The target was an SH3b domain-containing protein from Pseudomonadota, and the sequence used may represent a single domain of it.

Target sequence: MKHGFLRLILACSAASASFAAPALEYKSLADNAILYDAGSTKAQPQFILLKGTPVEVIVTVDKWLKVREQGGGMGWVERGSISDSQQVIVSAATADVRQRAEESAPLVFQGSKGLLLEVLEKPVGAWLKVRHRDGQSGYVSLKSVWGI

The binder was a 126-residue nanobody, numbered here sequentially along its chain and not by an antibody scheme.

Starting design: EVQLVESGGGLVQPGGSLRLSCAASGFTSSSSWMSWVRQAPGKGLEWIGRIKPGGSKGYNPSLKSLVTISRDNSKNTLYLQMNSLRAEDTATYYCARIIDPNSDSEYRIRYKIDYWGQGTTVTVSS

A model of the two together, with the target as the first chain:
Amino acid sequence: MKHGFLRLILACSAASASFAAPALEYKSLADNAILYDAGSTKAQPQFILLKGTPVEVIVTVDKWLKVREQGGGMGWVERGSISDSQQVIVSAATADVRQRAEESAPLVFQGSKGLLLEVLEKPVGAWLKVRHRDGQSGYVSLKSVWGI
Amino acid sequence: EVQLVESGGGLVQPGGSLRLSCAASGFTSSSSWMSWVRQAPGKGLEWIGRIKPGGSKGYNPSLKSLVTISRDNSKNTLYLQMNSLRAEDTATYYCARIIDPNSDSEYRIRYKIDYWGQGTTVTVSS
Repeated sequence: MKHGFLRLILACSAASASFAAPALEYKSLADNAILYDAGSTKAQPQFILLKGTPVEVIVTVDKWLKVREQGGGMGWVERGSISDSQQVIVSAATADVRQRAEESAPLVFQGSKGLLLEVLEKPVGAWLKVRHRDGQSGYVSLKSVWGI
Repeated sequence: EVQLVESGGGLVQPGGSLRLSCAASGFTSSSSWMSWVRQAPGKGLEWIGRIKPGGSKGYNPSLKSLVTISRDNSKNTLYLQMNSLRAEDTATYYCARIIDPNSDSEYRIRYKIDYWGQGTTVTVSS
């Protein structure tokens, strides 16, 4: 769960009137997009990010988003690059996707590190309902993915 | 000294076709991952596609029906064939050398841009 208590604790170091920082949002790319070193079309393009790649939005400035990639690298994408559809990326060496939200449930498929999975529902406990692009769906442990 | 020089841009009518060239020097383009990108006026860059050293091609799905990437190894030159052009295809077109995603750290979901040309402008207008 990404909210509240830890953020309030982090805000206590210097200011008495701290409000919780806004929850950082994960977004996914609607199509392949360019990652720039600054929020300008004149900035240096650094990477071509693939469709569906999840990013963590750090700052919104006009039509630009400063984002953090898996692994902590930062850069800028255009706001129009972002999809309403949320995806996660398998961060573990393998991720088991199961018929039900429990470790004993039958396996539907396994995903390798780097696989993108569409998020179908908000997480429930430690489990996330996802769909593979081939149409298979199931539940994956939140520990095995990044981007939500 | 790596250089990429795009050419073949110009004015074309809607529905027309155009072939852009990217002359590479300072390296062997057939041994590199190469890419085309474009930038419409007032917009950011849009990825078009790439070609691997072995000739395998990948395209932006929204542009796949419009474009074909090819390479002439004897001329160290990359090409972008564009067909059925529309006004929204008006842009500056750039070729780029990109880094093999398998050599890019741990994520393999991105292409690092290594070098990139000065661009050639295509205007689609009646």

The site centred on a target strand running from Gln46 to Leu49, flanked by the loop residues Pro45 and Leu50. In the starting design, the binder's third complementarity-determining region (CDR3) lay along this stretch, with Ile109, Tyr111 and Ile113 forming backbone hydrogen bonds to target Leu50, Ile48 and Gln46, respectively. Binder framework residues Leu45, Trp47 and Trp116 packed alongside. All structures, and all gains, losses and neutral effects, were computed rather than measured.

## Trial 1: Tyr107Gln/Tyr111Phe

With the starting design as the running best, Tyr107Gln/Tyr111Phe lowered predicted affinity for the target. In CDR3, Tyr107 had only grazed target Gly114, while Tyr111 had paired with the backbone of target Ile48 and rested against Ile48 and Leu50. The variant could not be placed reliably on the target, so its contacts offered no explanation, and neither change could be blamed alone.

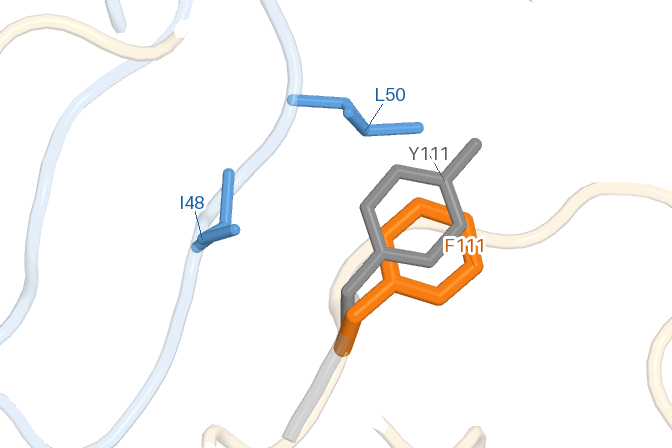
Binder Tyr111Phe beside target Ile48 and Leu50, with the old side chain in gray, the new one in orange and target residues in blue. These views use one predicted model apiece and draw its polar contacts as dashes; only those that persist from model to model count as bonds in the text.

## Trial 2: Lys112Tyr

Lys112Tyr in the binder's CDR3 left predicted binding essentially as it was and was not kept. Both side chains lay against target Phe47, and binder Tyr107 gained a contact with target Lys113. The hydrocarbon stem of lysine and the ring of tyrosine probably covered Phe47 comparably, with little need for a charge.

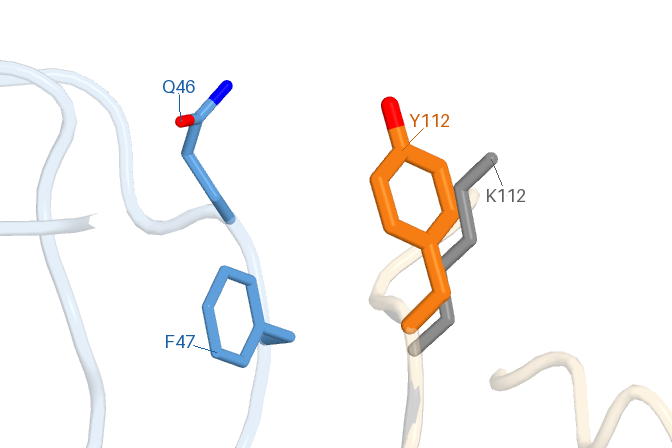
Binder Lys112Tyr beside target Gln46 and Phe47.

## Trial 3: Tyr111Arg

After Tyr111Arg, the binder was predicted to hold the target far more loosely than the running best did. The tyrosine had covered target Ile48 and Leu50 from the middle of the paired CDR3 segment, and the variant had no dependable binding arrangement. A flexible, charged side chain was probably a poor substitute for a ring on this nonpolar surface.

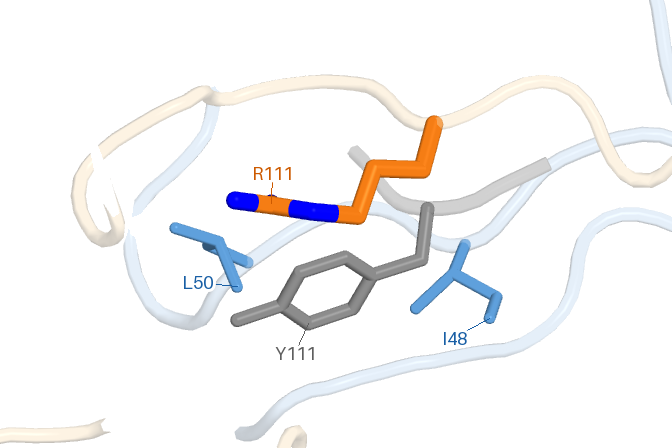
Binder Tyr111Arg beside target Ile48 and Leu50.

## Trial 4: Ile113Thr

Relative to the running best, Ile113Thr sharply lowered computed affinity. Binder Ile113 had nestled against target Pro45, Gln46 and Ile48 while pairing with the Gln46 backbone. The variant's position on the target was uncertain. Threonine is branched like isoleucine but smaller and more polar, so it probably filled this largely hydrophobic spot less well.

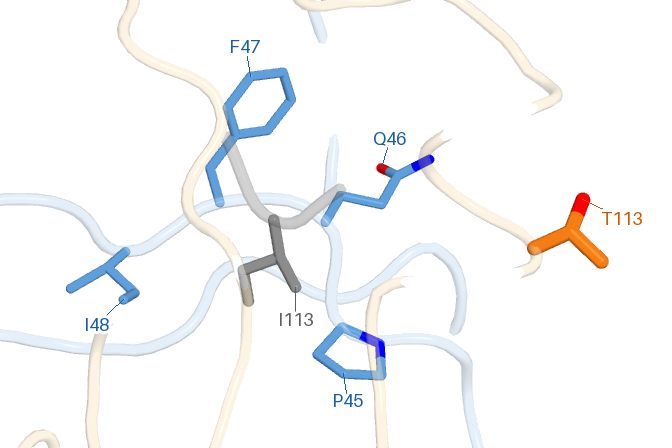
Binder Ile113Thr, overlaid on the earlier design's pose, beside target Pro45, Gln46, Phe47 and Ile48.

## Trial 5: Lys57Thr/Arg110Trp

Lys57Thr/Arg110Trp strengthened predicted binding, and the variant became the running best. Binder position 57, in CDR2, made no consistent target contact with either side chain. In CDR3, Trp110 kept the arginine's packing against target Phe47, Leu49 and Glu69 but gave up its salt bridge to Glu69.

Elsewhere, binder Trp47 reached target Leu50, while binder Gly44 lost its hydrogen bond to target Glu78 and binder Ile109 lost its packing against target Thr53. These mixed shifts did not clearly explain the gain, which could not be assigned to either change.

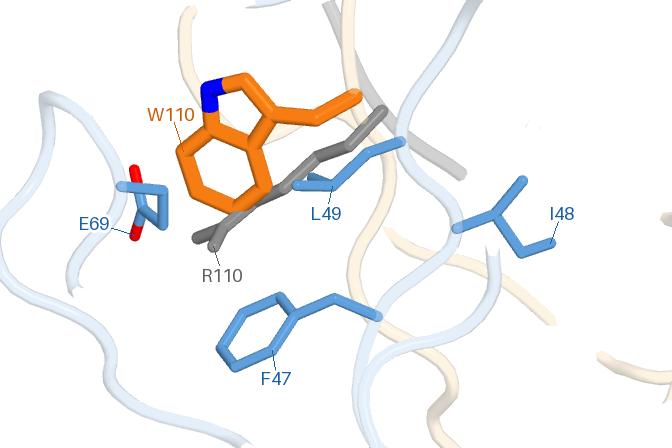
Binder Arg110Trp beside target Phe47, Ile48, Leu49 and Glu69.

## Trial 6: Tyr107Asn

After Tyr107Asn, the binder was expected to hold on about as tightly as the running best, which kept its place. The asparagine preserved this CDR3 position's contacts with target Gly114 and Leu115 and added hydrogen bonds to target Ser112 and the Lys113 backbone. Those bonds may only have offset the loss of the ring and the cost of drawing polar groups out of water.

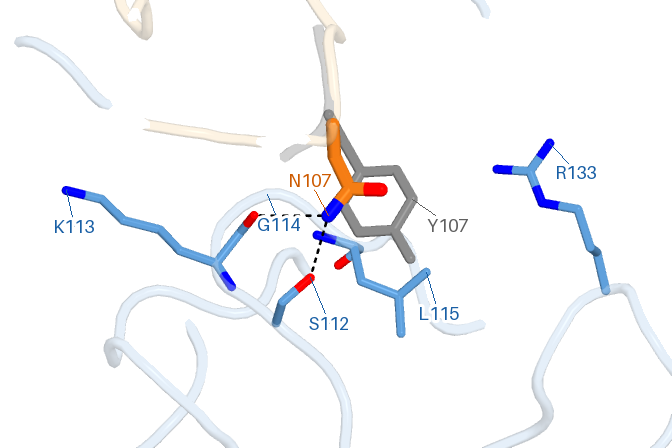
Binder Tyr107Asn beside target Ser112, Lys113, Gly114 and Leu115.

## Trial 7: Lys112Ser/Ile113Tyr

Against the running best, Lys112Ser/Ile113Tyr greatly reduced predicted affinity. Binder Lys112 had leaned on target Phe47, and binder Ile113 had touched every target residue from Pro45 to Ile48. No reliable complex emerged for the variant. Serine may have been too short to cover Phe47, or tyrosine too bulky for the isoleucine's space, but the effects were not separated.

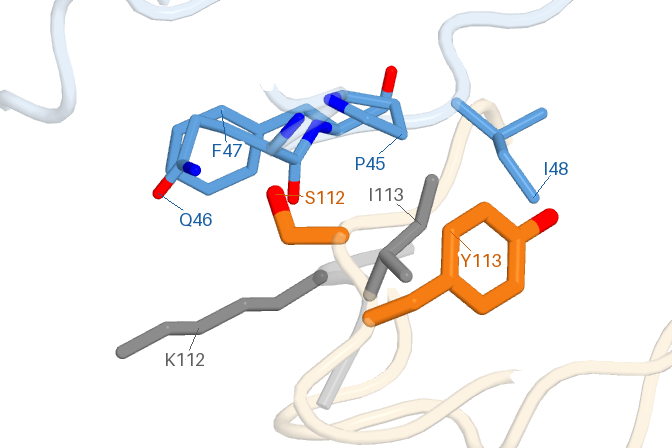
Binder Lys112Ser/Ile113Tyr, overlaid on the earlier design's pose, beside target Pro45, Gln46, Phe47 and Ile48.

## Trial 8: Tyr111Val

Tyr111Val in CDR3 severely weakened modelled binding compared with the running best. The tyrosine had lain over target Ile48 and Leu50, whereas the valine variant could not be positioned with confidence. Together with the arginine result, this suggested that the position needed the reach or flat face of a ring, and that nonpolar character alone was insufficient.

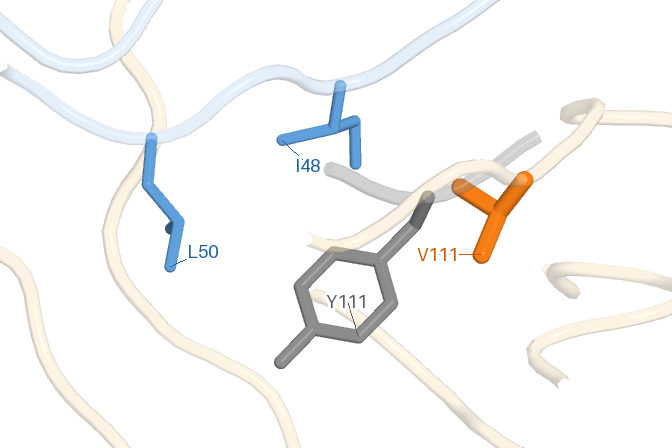
Binder Tyr111Val beside target Ile48 and Leu50.

## Trial 9: Tyr107Leu

After Tyr107Leu, the binder's predicted grip was looser than that of the running best. Leucine still touched target Gly114 but no longer reached Leu115. Binder Ile113 also lost contact with target Phe47, although binder Ile109 regained its packing against target Thr53. Since the smaller asparagine had been tolerated, the missing Leu115 contact or the lack of a polar group was a likelier cause than size.

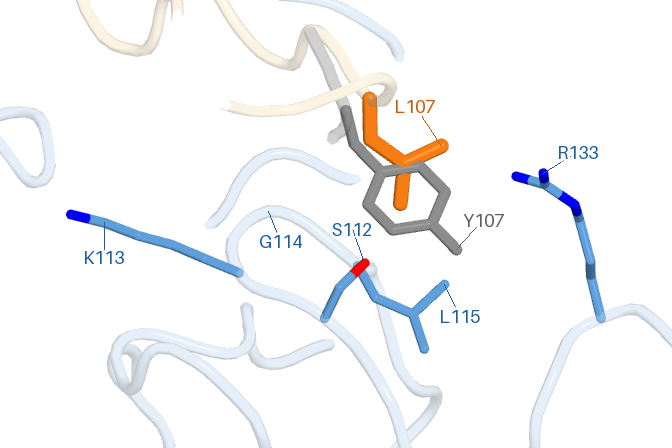
Binder Tyr107Leu beside target Ser112, Lys113, Gly114 and Leu115.

## Trial 10: Ile109Trp

With the running best as the baseline, Ile109Trp raised predicted affinity and was carried forward. This CDR3 position kept its backbone hydrogen bonds to target Leu50 and Thr53 and its contacts with Ile89 and Leu116. The tryptophan added packing against Thr53 and a hydrogen bond to the target Gly114 backbone.

Binder Asp104 also formed a salt bridge with target Lys113, while binder Tyr111 lost contact with target Leu50. The larger ring probably filled the space between these target segments more completely.

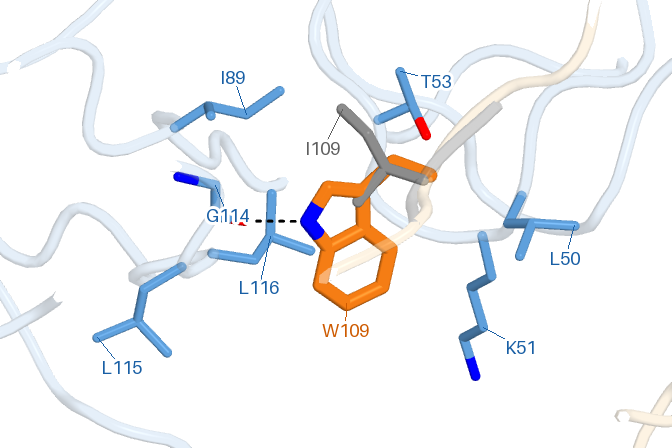
Binder Ile109Trp beside target Leu50, Thr53, Ile89, Gly114 and Leu116.

## Trial 11: Asp104Gln/Ile113Trp

Asp104Gln/Ile113Trp in CDR3 left predicted binding far weaker than in the running best. The variant gave no trustworthy placement. Glutamine removed the charge that had paired with target Lys113, and tryptophan put a large ring where isoleucine had fitted against target Pro45 through Ile48. Crowding would agree with trial 7, but neither trial tested an aromatic residue at binder position 113 alone.

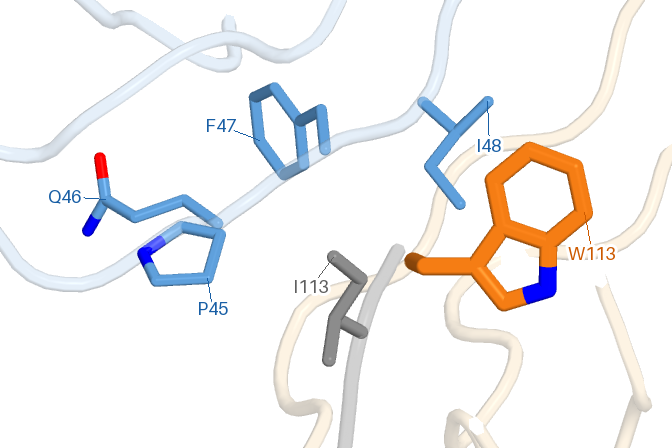
Binder Ile113Trp beside target Pro45, Gln46, Phe47 and Ile48.

## Trial 12: Pro101Leu

After Pro101Leu, the binder was predicted to hold the target more tightly, and it became the running best. The CDR3 proline had made no lasting target contact, whereas leucine reached target Phe47. Binder Glu106 also gained a hydrogen bond to target Ser112. Added nonpolar cover for the Phe47 ring was a plausible cause, although removing proline may also have let the loop settle differently.

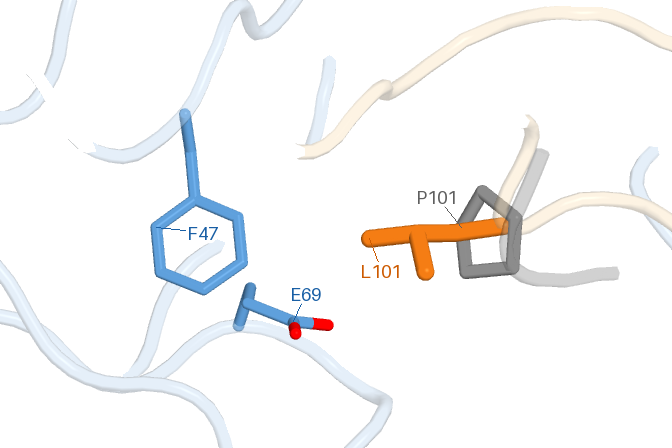
Binder Pro101Leu beside target Phe47 and Glu69.

## Trial 13: Trp109Ile

Compared with the running best, Trp109Ile lowered computed affinity by a large margin. The restored isoleucine kept the backbone pairing with target Leu50 and rested against that residue, but lost the tryptophan's hydrogen bond to Gly114 and contact with Leu116.

Nearby, binder Tyr107 exchanged target Gly114 for Arg133, binder Glu106 lost its bond to target Ser112, and binder Trp110 gained one to target Glu69. As in trial 10, a large ring appeared to anchor this part of CDR3 better.

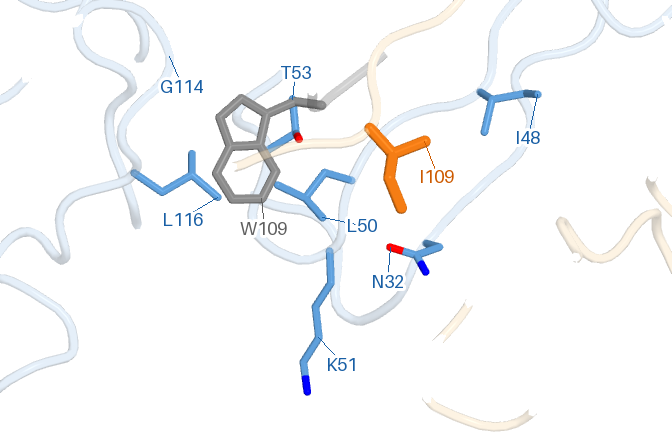
Binder Trp109Ile beside target Leu50, Thr53, Gly114 and Leu116.

## Trial 14: Lys112Gly

Lys112Gly in CDR3 weakened predicted binding relative to the running best. Lysine had rested on target Phe47, whereas glycine only brushed Gln46 and Phe47, and binder Trp109 lost contact with target Leu116. Given that tyrosine had been tolerated, the position probably needed a side chain large enough to cover Phe47. Glycine may also have made the paired segment too flexible.

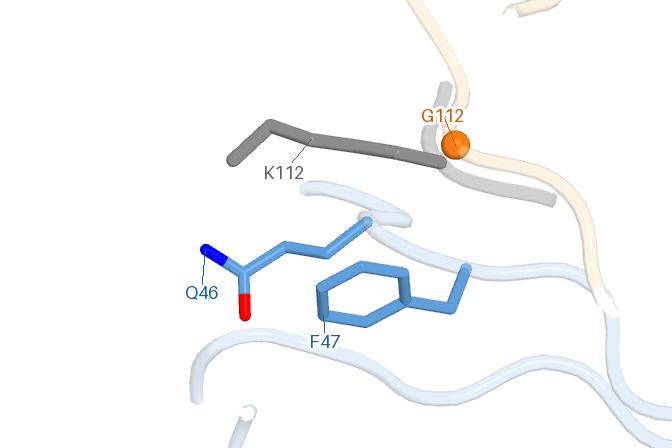
Binder Lys112Gly beside target Gln46 and Phe47.

## Trial 15: Tyr111Arg

After Tyr111Arg in this later background, the binder's modelled hold was much looser than that of the running best. Tyr111 now contacted only target Ile48, through backbone pairing and packing, yet the variant again lacked a reliable placement. Covering Ile48 with a ring therefore seemed to matter even without the Leu50 contact.

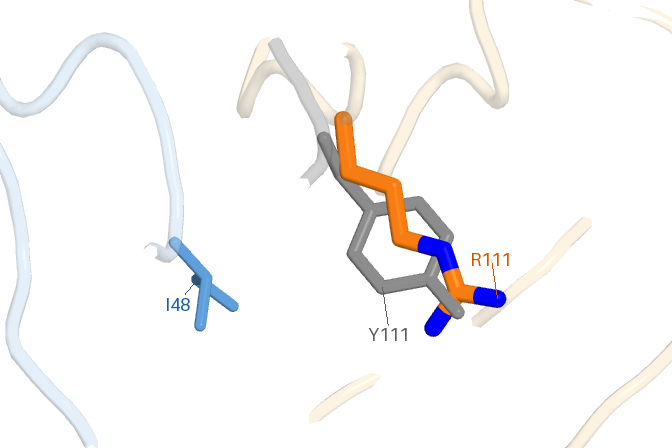
Binder Tyr111Arg beside target Ile48.

## Trial 16: Trp110Arg

With the running best as the baseline, Trp110Arg raised predicted affinity and was kept. The tryptophan had by then been lying against target Leu49 and Gln70, and the returning arginine restored the salt bridge to Glu69. Binder Trp109 gained a hydrogen bond to target Gln70 while losing its bond to Gly114 and contact with Leu116. Binder Glu106 lost its bond to target Ser112.

Charge pairing probably suited this background better than aromatic packing. The opposite change had accompanied a gain in trial 5, but alongside Lys57Thr and before Leu101 and Trp109 were present, so that trial had not established a preference for tryptophan.

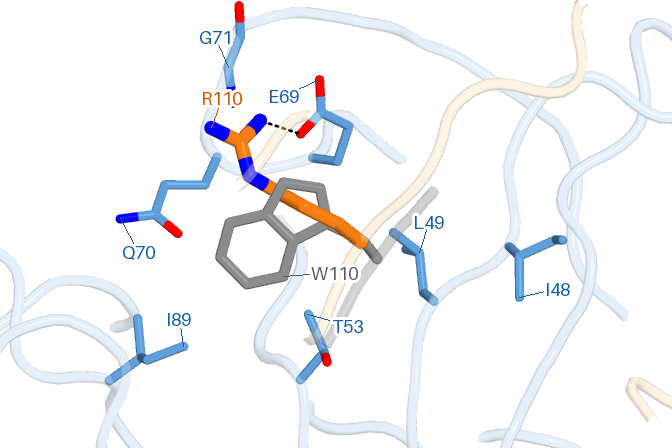
Binder Trp110Arg beside target Leu49, Glu69 and Gln70.

## Trial 17: Trp109Tyr

Trp109Tyr in CDR3 left predicted binding about level with the running best and was not kept. Tyrosine preserved the backbone pairing with target Leu50, the hydrogen bond to Gln70 and the contacts with Ile89 and Gly114. Packing against target Thr53 was lost, while binder Tyr107 reached target Lys113. Either aromatic side chain, each bearing a polar group, appeared able to serve here.

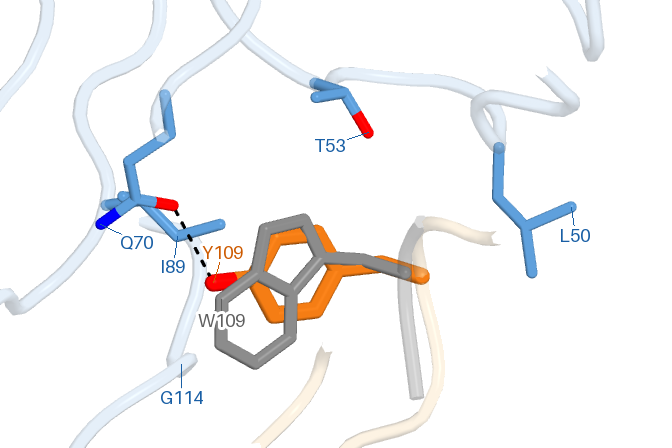
Binder Trp109Tyr beside target Leu50, Thr53, Gln70, Ile89 and Gly114.

## The best design overall

The variant from trial 16 ranked highest, with predicted binding far stronger than that of the starting design. It carried Lys57Thr/Pro101Leu/Ile109Trp, position 110 having returned to arginine.

Final design: EVQLVESGGGLVQPGGSLRLSCAASGFTSSSSWMSWVRQAPGKGLEWIGRIKPGGSTGYNPSLKSLVTISRDNSKNTLYLQMNSLRAEDTATYYCARIIDLNSDSEYRWRYKIDYWGQGTTVTVSS

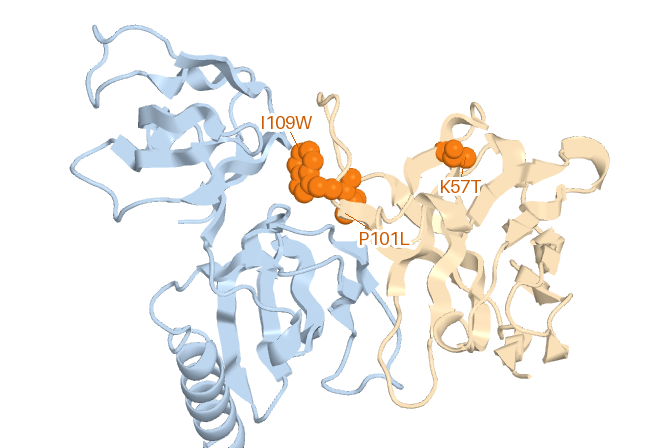
The whole final complex, with the target in pale blue, the binder in pale orange and side chains that differ from the start as orange spheres.

## What the target wants from a binder

The predictions favored a CDR3 whose backbone paired with target Leu50, Ile48 and Gln46 through binder positions 109, 111 and 113. The preferred side chains were tryptophan or tyrosine at 109, tyrosine at 111 and isoleucine at 113. Target Phe47 was best served by leucine at binder position 101 and a sizeable side chain, lysine or tyrosine, at 112. In the final background, arginine was favored at 110, opposite target Glu69. Binder position 107 accepted tyrosine or asparagine, and framework Leu45, Trp47 and Trp116 supplied further packing but were never varied.

The predictions most strongly disfavored arginine or valine at binder position 111, threonine at 113 and a return to isoleucine at 109, with smaller penalties for glycine at 112 and leucine at 107. Large aromatic residues at 113 also looked risky, although they were tested only alongside other changes.